The target is a DinB family protein from Actinomycetes: MTAVAGGAGTAGGPLRSGGVTPPRNRPPGVADERTQLVGWLDLQRALVHYKCEGLAEEDAHRALLPTSPDMTVAGLVNHLRWVEHCWFDVLFLGRPADGNPQFGADAAADPRVGDTPLAQLLDEYARQCAASNAIVAAADLDDLGRNAEYGADGLTLRWILLHLVEEVARHVGHLDLLREQLDGTTGYY

The starting design is a 64-residue minibinder: MKLDLEELEKMTMKELFKKAKEVAKANGGKLSPEAIRQFREAAQYKSDAWFFSDPIIIFLEKYQ

The site combines target helices and loops. From a binder loop, W50 and F51 reach a patch that includes the target's M71, L76, H79 and H174. The binder's fourth helix lies against the target's W87, L91, W159 and H163, while F17, in its second helix, meets the target's Y150.

All structures and outcomes here come from computation, not from experiment. Each mutant carries two edits and is compared with the incumbent, the best design up to that point.

## Mutant 1: Q44N and A49P

The binder's Q44, in the third helix, and A49, in the following loop, have no steady contact with the target. Computed against the starting design, the pair is positive for binding, and both edits are carried forward.

N44 remains out of contact, and P49 only grazes the target's T67 and S68. The binder's Y45, however, now rests against the target's A107 and A108 and hydrogen-bonds to the A107 backbone. Proline restricts backbone motion and may help arrange the loop, although its contribution cannot be separated from that of N44.

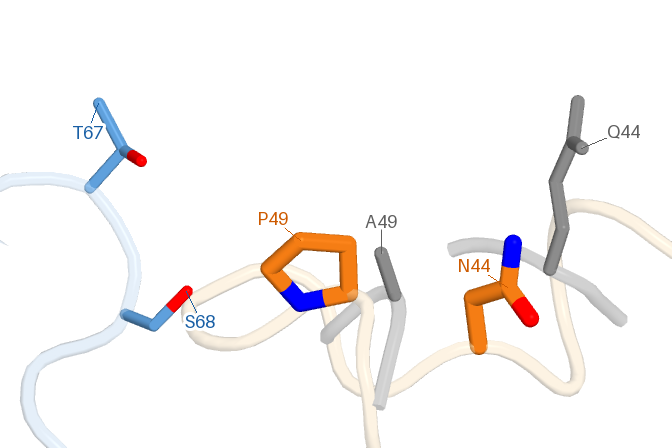
A49P and Q44N near the target's T67 and S68, with old side chains gray, new ones orange and target residues blue. These views use one predicted model apiece and draw its polar contacts as dashes; the text follows the consensus of the predictions, so the two can differ.

## Mutant 2: F17L and F52M

The binder's F17 lies against the target's Y150, while loop residue F52 just brushes the target's R170. The predicted effect on binding is null, and the incumbent stays.

L17 still reaches Y150, and M52 makes no steady contact. Leucine is hydrophobic and fairly large, so it may cover enough of the tyrosine to stand in for an aromatic ring.

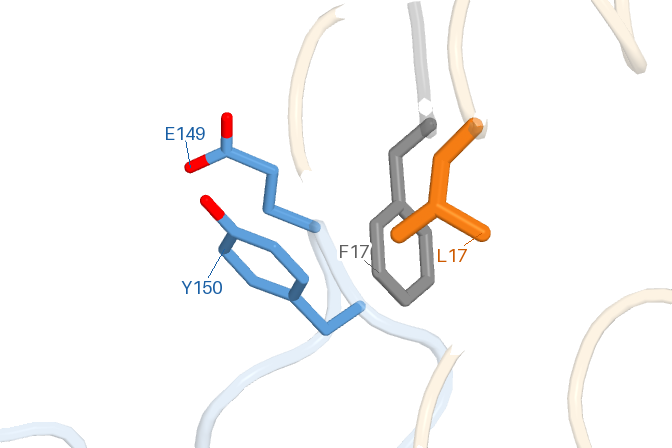
F17L beside the target's E149 and Y150.

## Mutant 3: F51W and D54E

The binder's F51 nestles among the target's D70, M71, L76, H79 and P111. D54, in the fourth helix, touches the target's W87 and hydrogen-bonds to H163, close to the like-charged E167. With these edits applied, predicted binding is reduced, and neither is kept.

The mutant cannot be placed reliably on the target, so its contacts are unknown. Both side chains grow: tryptophan may overfill the space around F51, and glutamate may disturb the bond to H163.

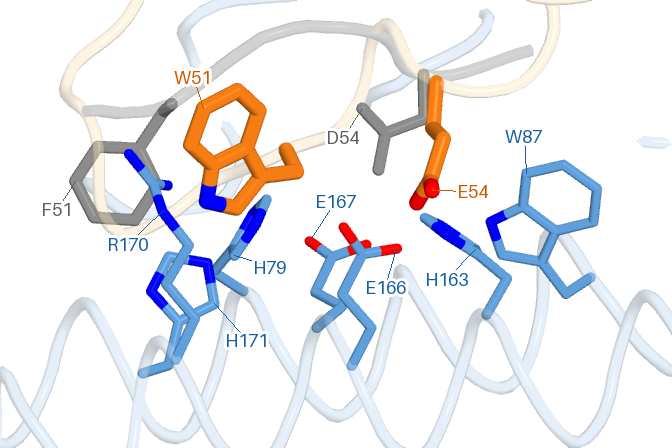
F51W and D54E, laid onto the incumbent's pose, with the target's H79, W87, H163 and E167.

## Mutant 4: M13D and P55W

The binder's M13, in the second helix, lightly touches the target's Q102, and P55, in the fourth, sits against the target's L91. The computed comparison is negative for binding, so the incumbent stands.

No dependable pose emerges. Aspartate puts a charge where a hydrophobic side chain was, and tryptophan demands far more room than proline. Either could be responsible.

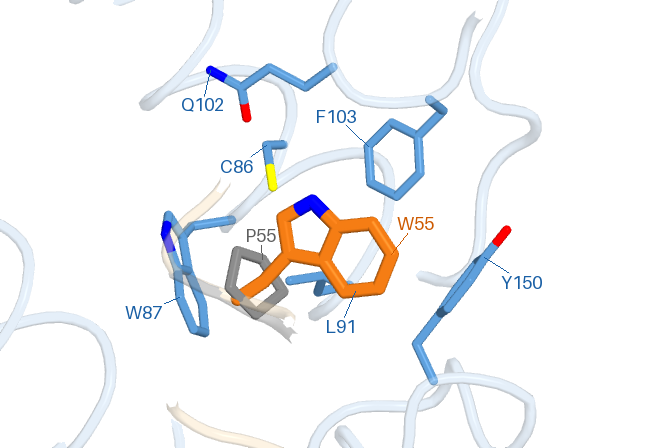
P55W among the target's C86, W87, L91 and F103.

## Mutant 5: Y45M and W50Y

In the binder's loop, Y45 contacts the target's A107 and A108 and hydrogen-bonds to D110 and the A107 backbone. W50 lies against the target's M71, R170 and H174. The modelled effect on binding is neutral, and the edits are set aside.

M45 has no steady partner, while Y50 retains M71 and H174 and adds the target's L65 and S68. Tyrosine appears to be a workable aromatic replacement at 50, and the contacts of Y45 may be dispensable, unless a gain and a loss cancel.

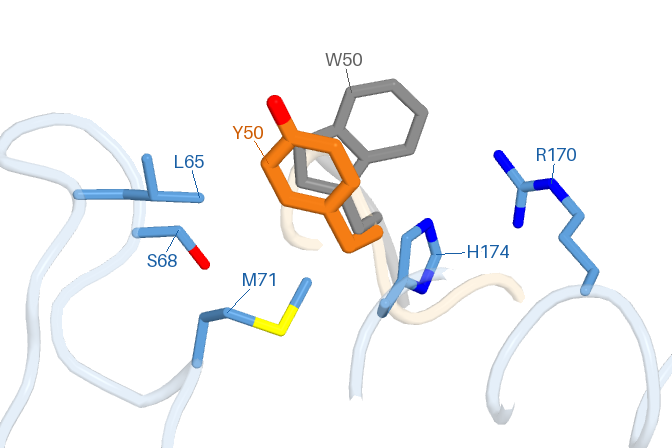
W50Y with the target's L65, S68, M71, R170 and H174.

## Mutant 6: T12F and F17L

The binder's loop residue T12 skims the target's G104 and A105, and F17 rests on the target's Y150. With this pair applied, binding is expected to weaken, and the incumbent remains.

The predicted placement is uncertain. Because F17L is tolerated in mutant 2, suspicion falls on T12F, whose ring may not fit beside the target's loop.

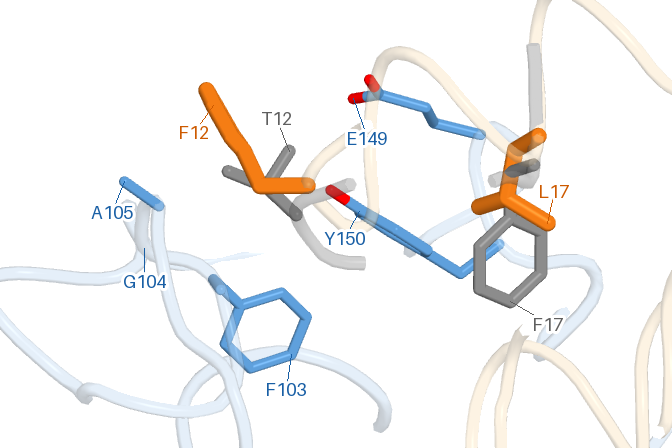
T12F and F17L near the target's G104, A105 and Y150.

## Mutant 7: F17V and W50F

The binder's F17 covers the target's Y150, and W50 meets the target's M71, R170 and H174. Computed against the incumbent, the mutant is negative for binding and is dropped.

There is no trustworthy pose to inspect. Valine is shorter than phenylalanine or leucine and may cover Y150 poorly. Phenylalanine at 50 lacks the polar group that both tryptophan and tyrosine offer, which could also matter.

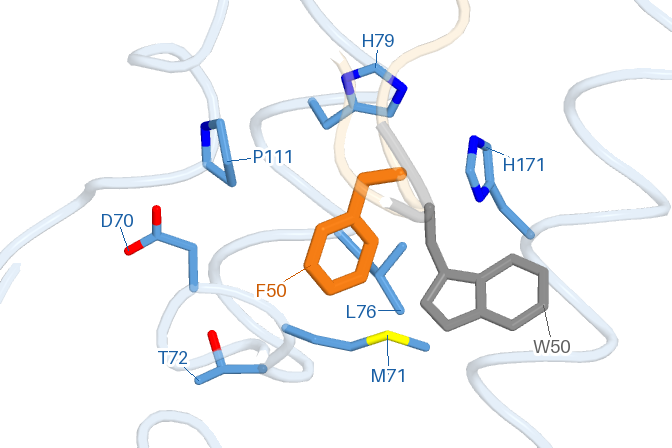
W50F with target residues including M71, L76, H79 and H171.

## Mutant 8: F17W and F51R

These edits replace the binder's ring against the target's Y150 and its ring in the pocket lined by the target's M71, L76, H79 and P111. Their predicted effect on binding is unfavorable, and the incumbent is unchanged.

The model finds no convincing arrangement for the complex. Arginine would bring a charge into largely nonpolar surroundings, a costly exchange, and tryptophan may be too bulky at 17.

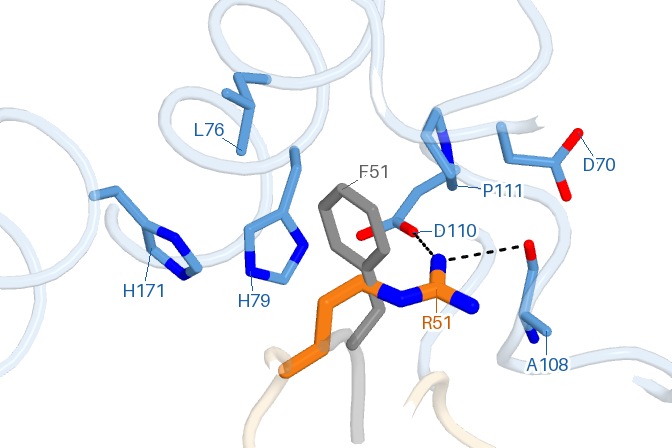
F51R among the target's D70, L76, H79, D110 and P111.

## Mutant 9: S47R and S53F

In the binder's loop, S47 hydrogen-bonds to the target's D70 and R112, whereas S53 has no steady contact. With both edits applied, predicted binding is greatly enhanced, and this mutant becomes the incumbent.

R47 hydrogen-bonds to the backbone of the target's A107 and leans on A108, as the binder's Y45 gives up those contacts. F53 settles against the target's C86, Q102 and F103. The ring probably buries surface that serine leaves unused, and arginine has the reach to bond with exposed backbone. The two edits share the credit.

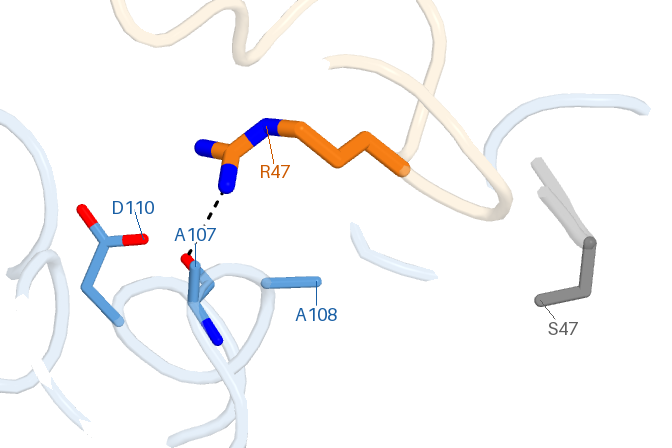
S47R near the target's A107, A108 and D110, with the old binder laid onto the new pose.

## Mutant 10: K14R and W50Y

The binder's K14, in the second helix, forms a salt bridge with the target's D98. W50 hydrogen-bonds to the target's S68 and touches M71 and H174. The computed result is flat for binding, so neither edit is adopted.

R14 keeps the salt bridge and also reaches the target's Y150. Y50 contacts L65, S68, M71 and H174, as in mutant 5. Preserving the positive charge and the polar aromatic ring seems to preserve their roles.

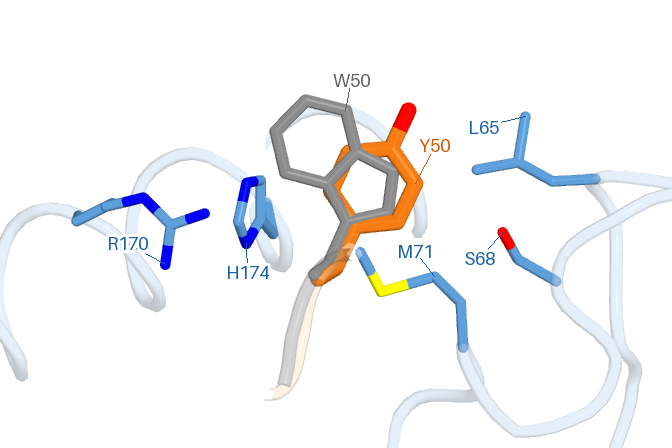
W50Y beside the target's L65, S68, M71 and H174.

## Mutant 11: K46G and D48E

The binder's loop residue K46 makes only glancing contact with the target's A108 and R112. D48 lies against the target's S68 and D70, hydrogen-bonding to S68 and the D70 backbone despite the nearby like charge. The predicted effect on binding is favorable, and both edits join the incumbent.

E48 loses the S68 bond but keeps the backbone bond and extends its contact to the target's P69. G46 still grazes A108, and the binder's K14 now lies against the target's E149. Glutamate's extra carbon may fit this loop better, while glycine removes a positive charge near R112.

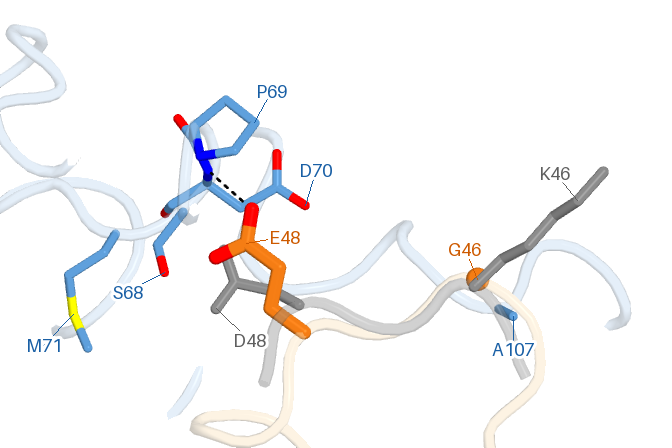
D48E and K46G with the target's S68, P69, D70 and A107.

## Mutant 12: F17V and E48N

The binder's F17 contacts the target's Y150, and E48 runs along the target's S68, P69 and D70, bonding to the D70 backbone. With these edits applied, modelled binding falls sharply, and the incumbent holds.

V17 still touches Y150, but N48 retains only S68. The binder's second helix also changes partners: M13 leaves the target's F103, and K14 loses its salt bridge with the target's E149. The lost backbone bond is a plausible cause, though F17V also appears in the weakened mutant 7.

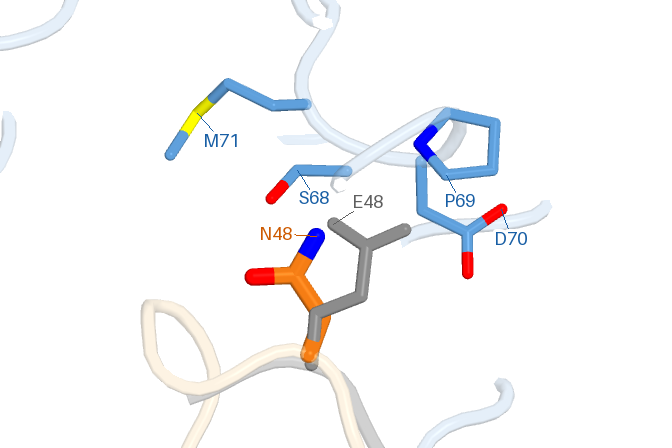
E48N beside the target's S68, P69 and D70.

## Mutant 13: E48D and I58V

The binder's E48 spans the target's S68 to D70, and I58, in the fourth helix, sits against the target's W87 and W159. Computed against the incumbent, the pair is strongly negative for binding and is discarded.

The pose is too uncertain to show contacts. Each edit removes one carbon. Since earlier designs accommodate D48, poorer filling of the space beside the two tryptophans may explain much of the loss.

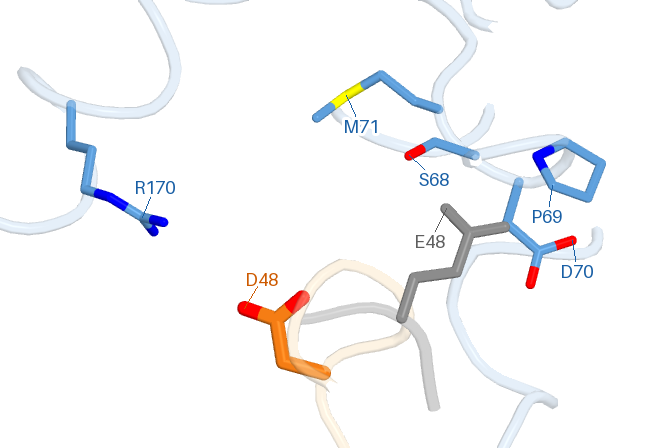
E48D, laid onto the incumbent's pose, with the target's S68, P69 and D70.

## Mutant 14: K14R and E48D

The binder's K14 now pairs with the target's E149, while E48 lies along the target's S68, P69 and D70. The predicted effect on binding is unfavorable, and the incumbent is retained.

R14 pairs with the target's D98 instead and touches Y150. D48 keeps the D70 backbone bond but no longer reaches P69. The binder's K21 and R47 lose bonds to the target's backbone at A148 and Q102, respectively. K14R is tolerated in mutant 10, which points tentatively to the shorter side chain at 48.

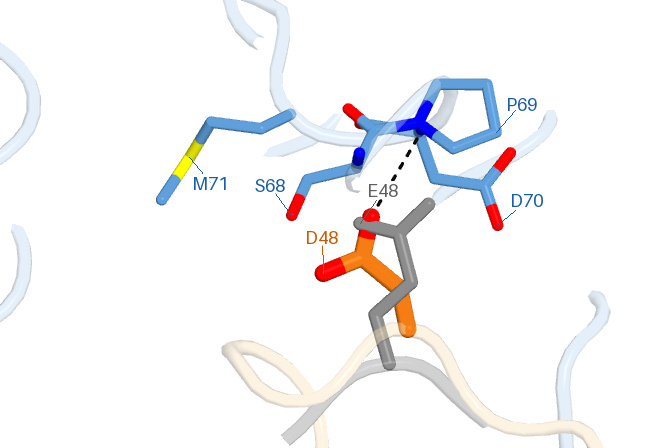
E48D next to the target's S68, P69, D70 and M71.

## Mutant 15: E48K and F51L

The binder's E48 bonds to the target's backbone at D70, and F51 fills the pocket formed by the target's D70, M71, L76, H79 and P111. With both edits applied, binding is expected to be much reduced, and neither is kept.

K48 touches S68 and bonds to the target's T67 backbone, but forms no salt bridge with D70. L51 keeps H79 and P111 and adds A108, yet loses D70, M71 and L76. Both residues appear to withdraw from the same target loop, and reversing the charge brings no evident compensation.

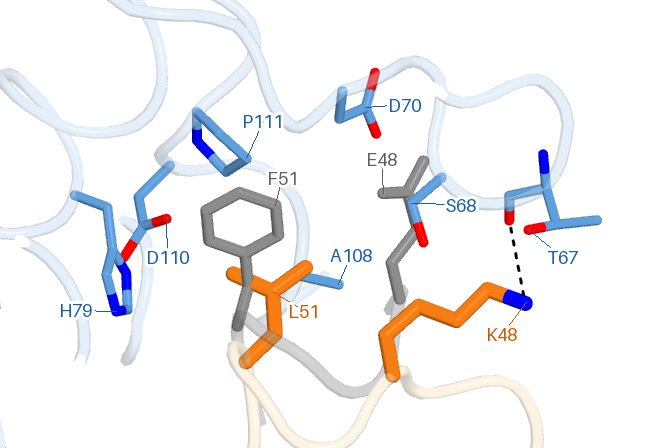
F51L and E48K with the target's T67, S68, D70, H79 and P111.

## What the target asks of a binder

The best design is mutant 11, which carries Q44N, K46G, S47R, D48E, A49P and S53F and is predicted to bind far better than the start: MKLDLEELEKMTMKELFKKAKEVAKANGGKLSPEAIRQFREAANYGREPWFFFDPIIIFLEKYQ

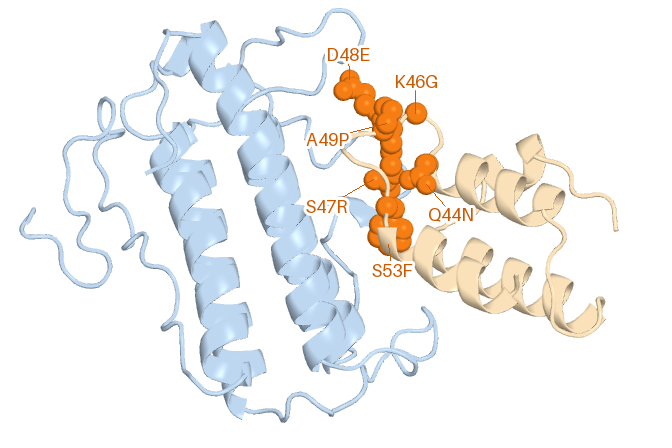
The final complex, with the target pale blue, the binder pale orange and side chains that differ from the start as orange spheres.

The predictions favor a binder loop that combines aromatic packing with hydrogen bonds to the target's backbone. They favor phenylalanine at 51 for the pocket around the target's M71, L76 and H79, and at 53 for the target's C86 and F103. Position 50 accepts tryptophan or tyrosine. Arginine at 47 reaches the target's backbone at Q102 and A107, while glutamate at 48 spans the target's S68 to D70 despite the like charge. Glycine at 46 and proline at 49 may help shape this loop.

In the binder's helices, the models favor compact P55 and hydrophobic I58 against the target's W87, with D54 beside H163. Phenylalanine or leucine at 17 covers the target's Y150, as does F59, while lysines at 14 and 21 engage the target's A148 and E149.

The predictions argue against replacing F51 or E48, shrinking 17 or 58 to valine, and adding bulk at 12 or 55. Each warning rests on paired edits, so its assignment to a single position remains an inference.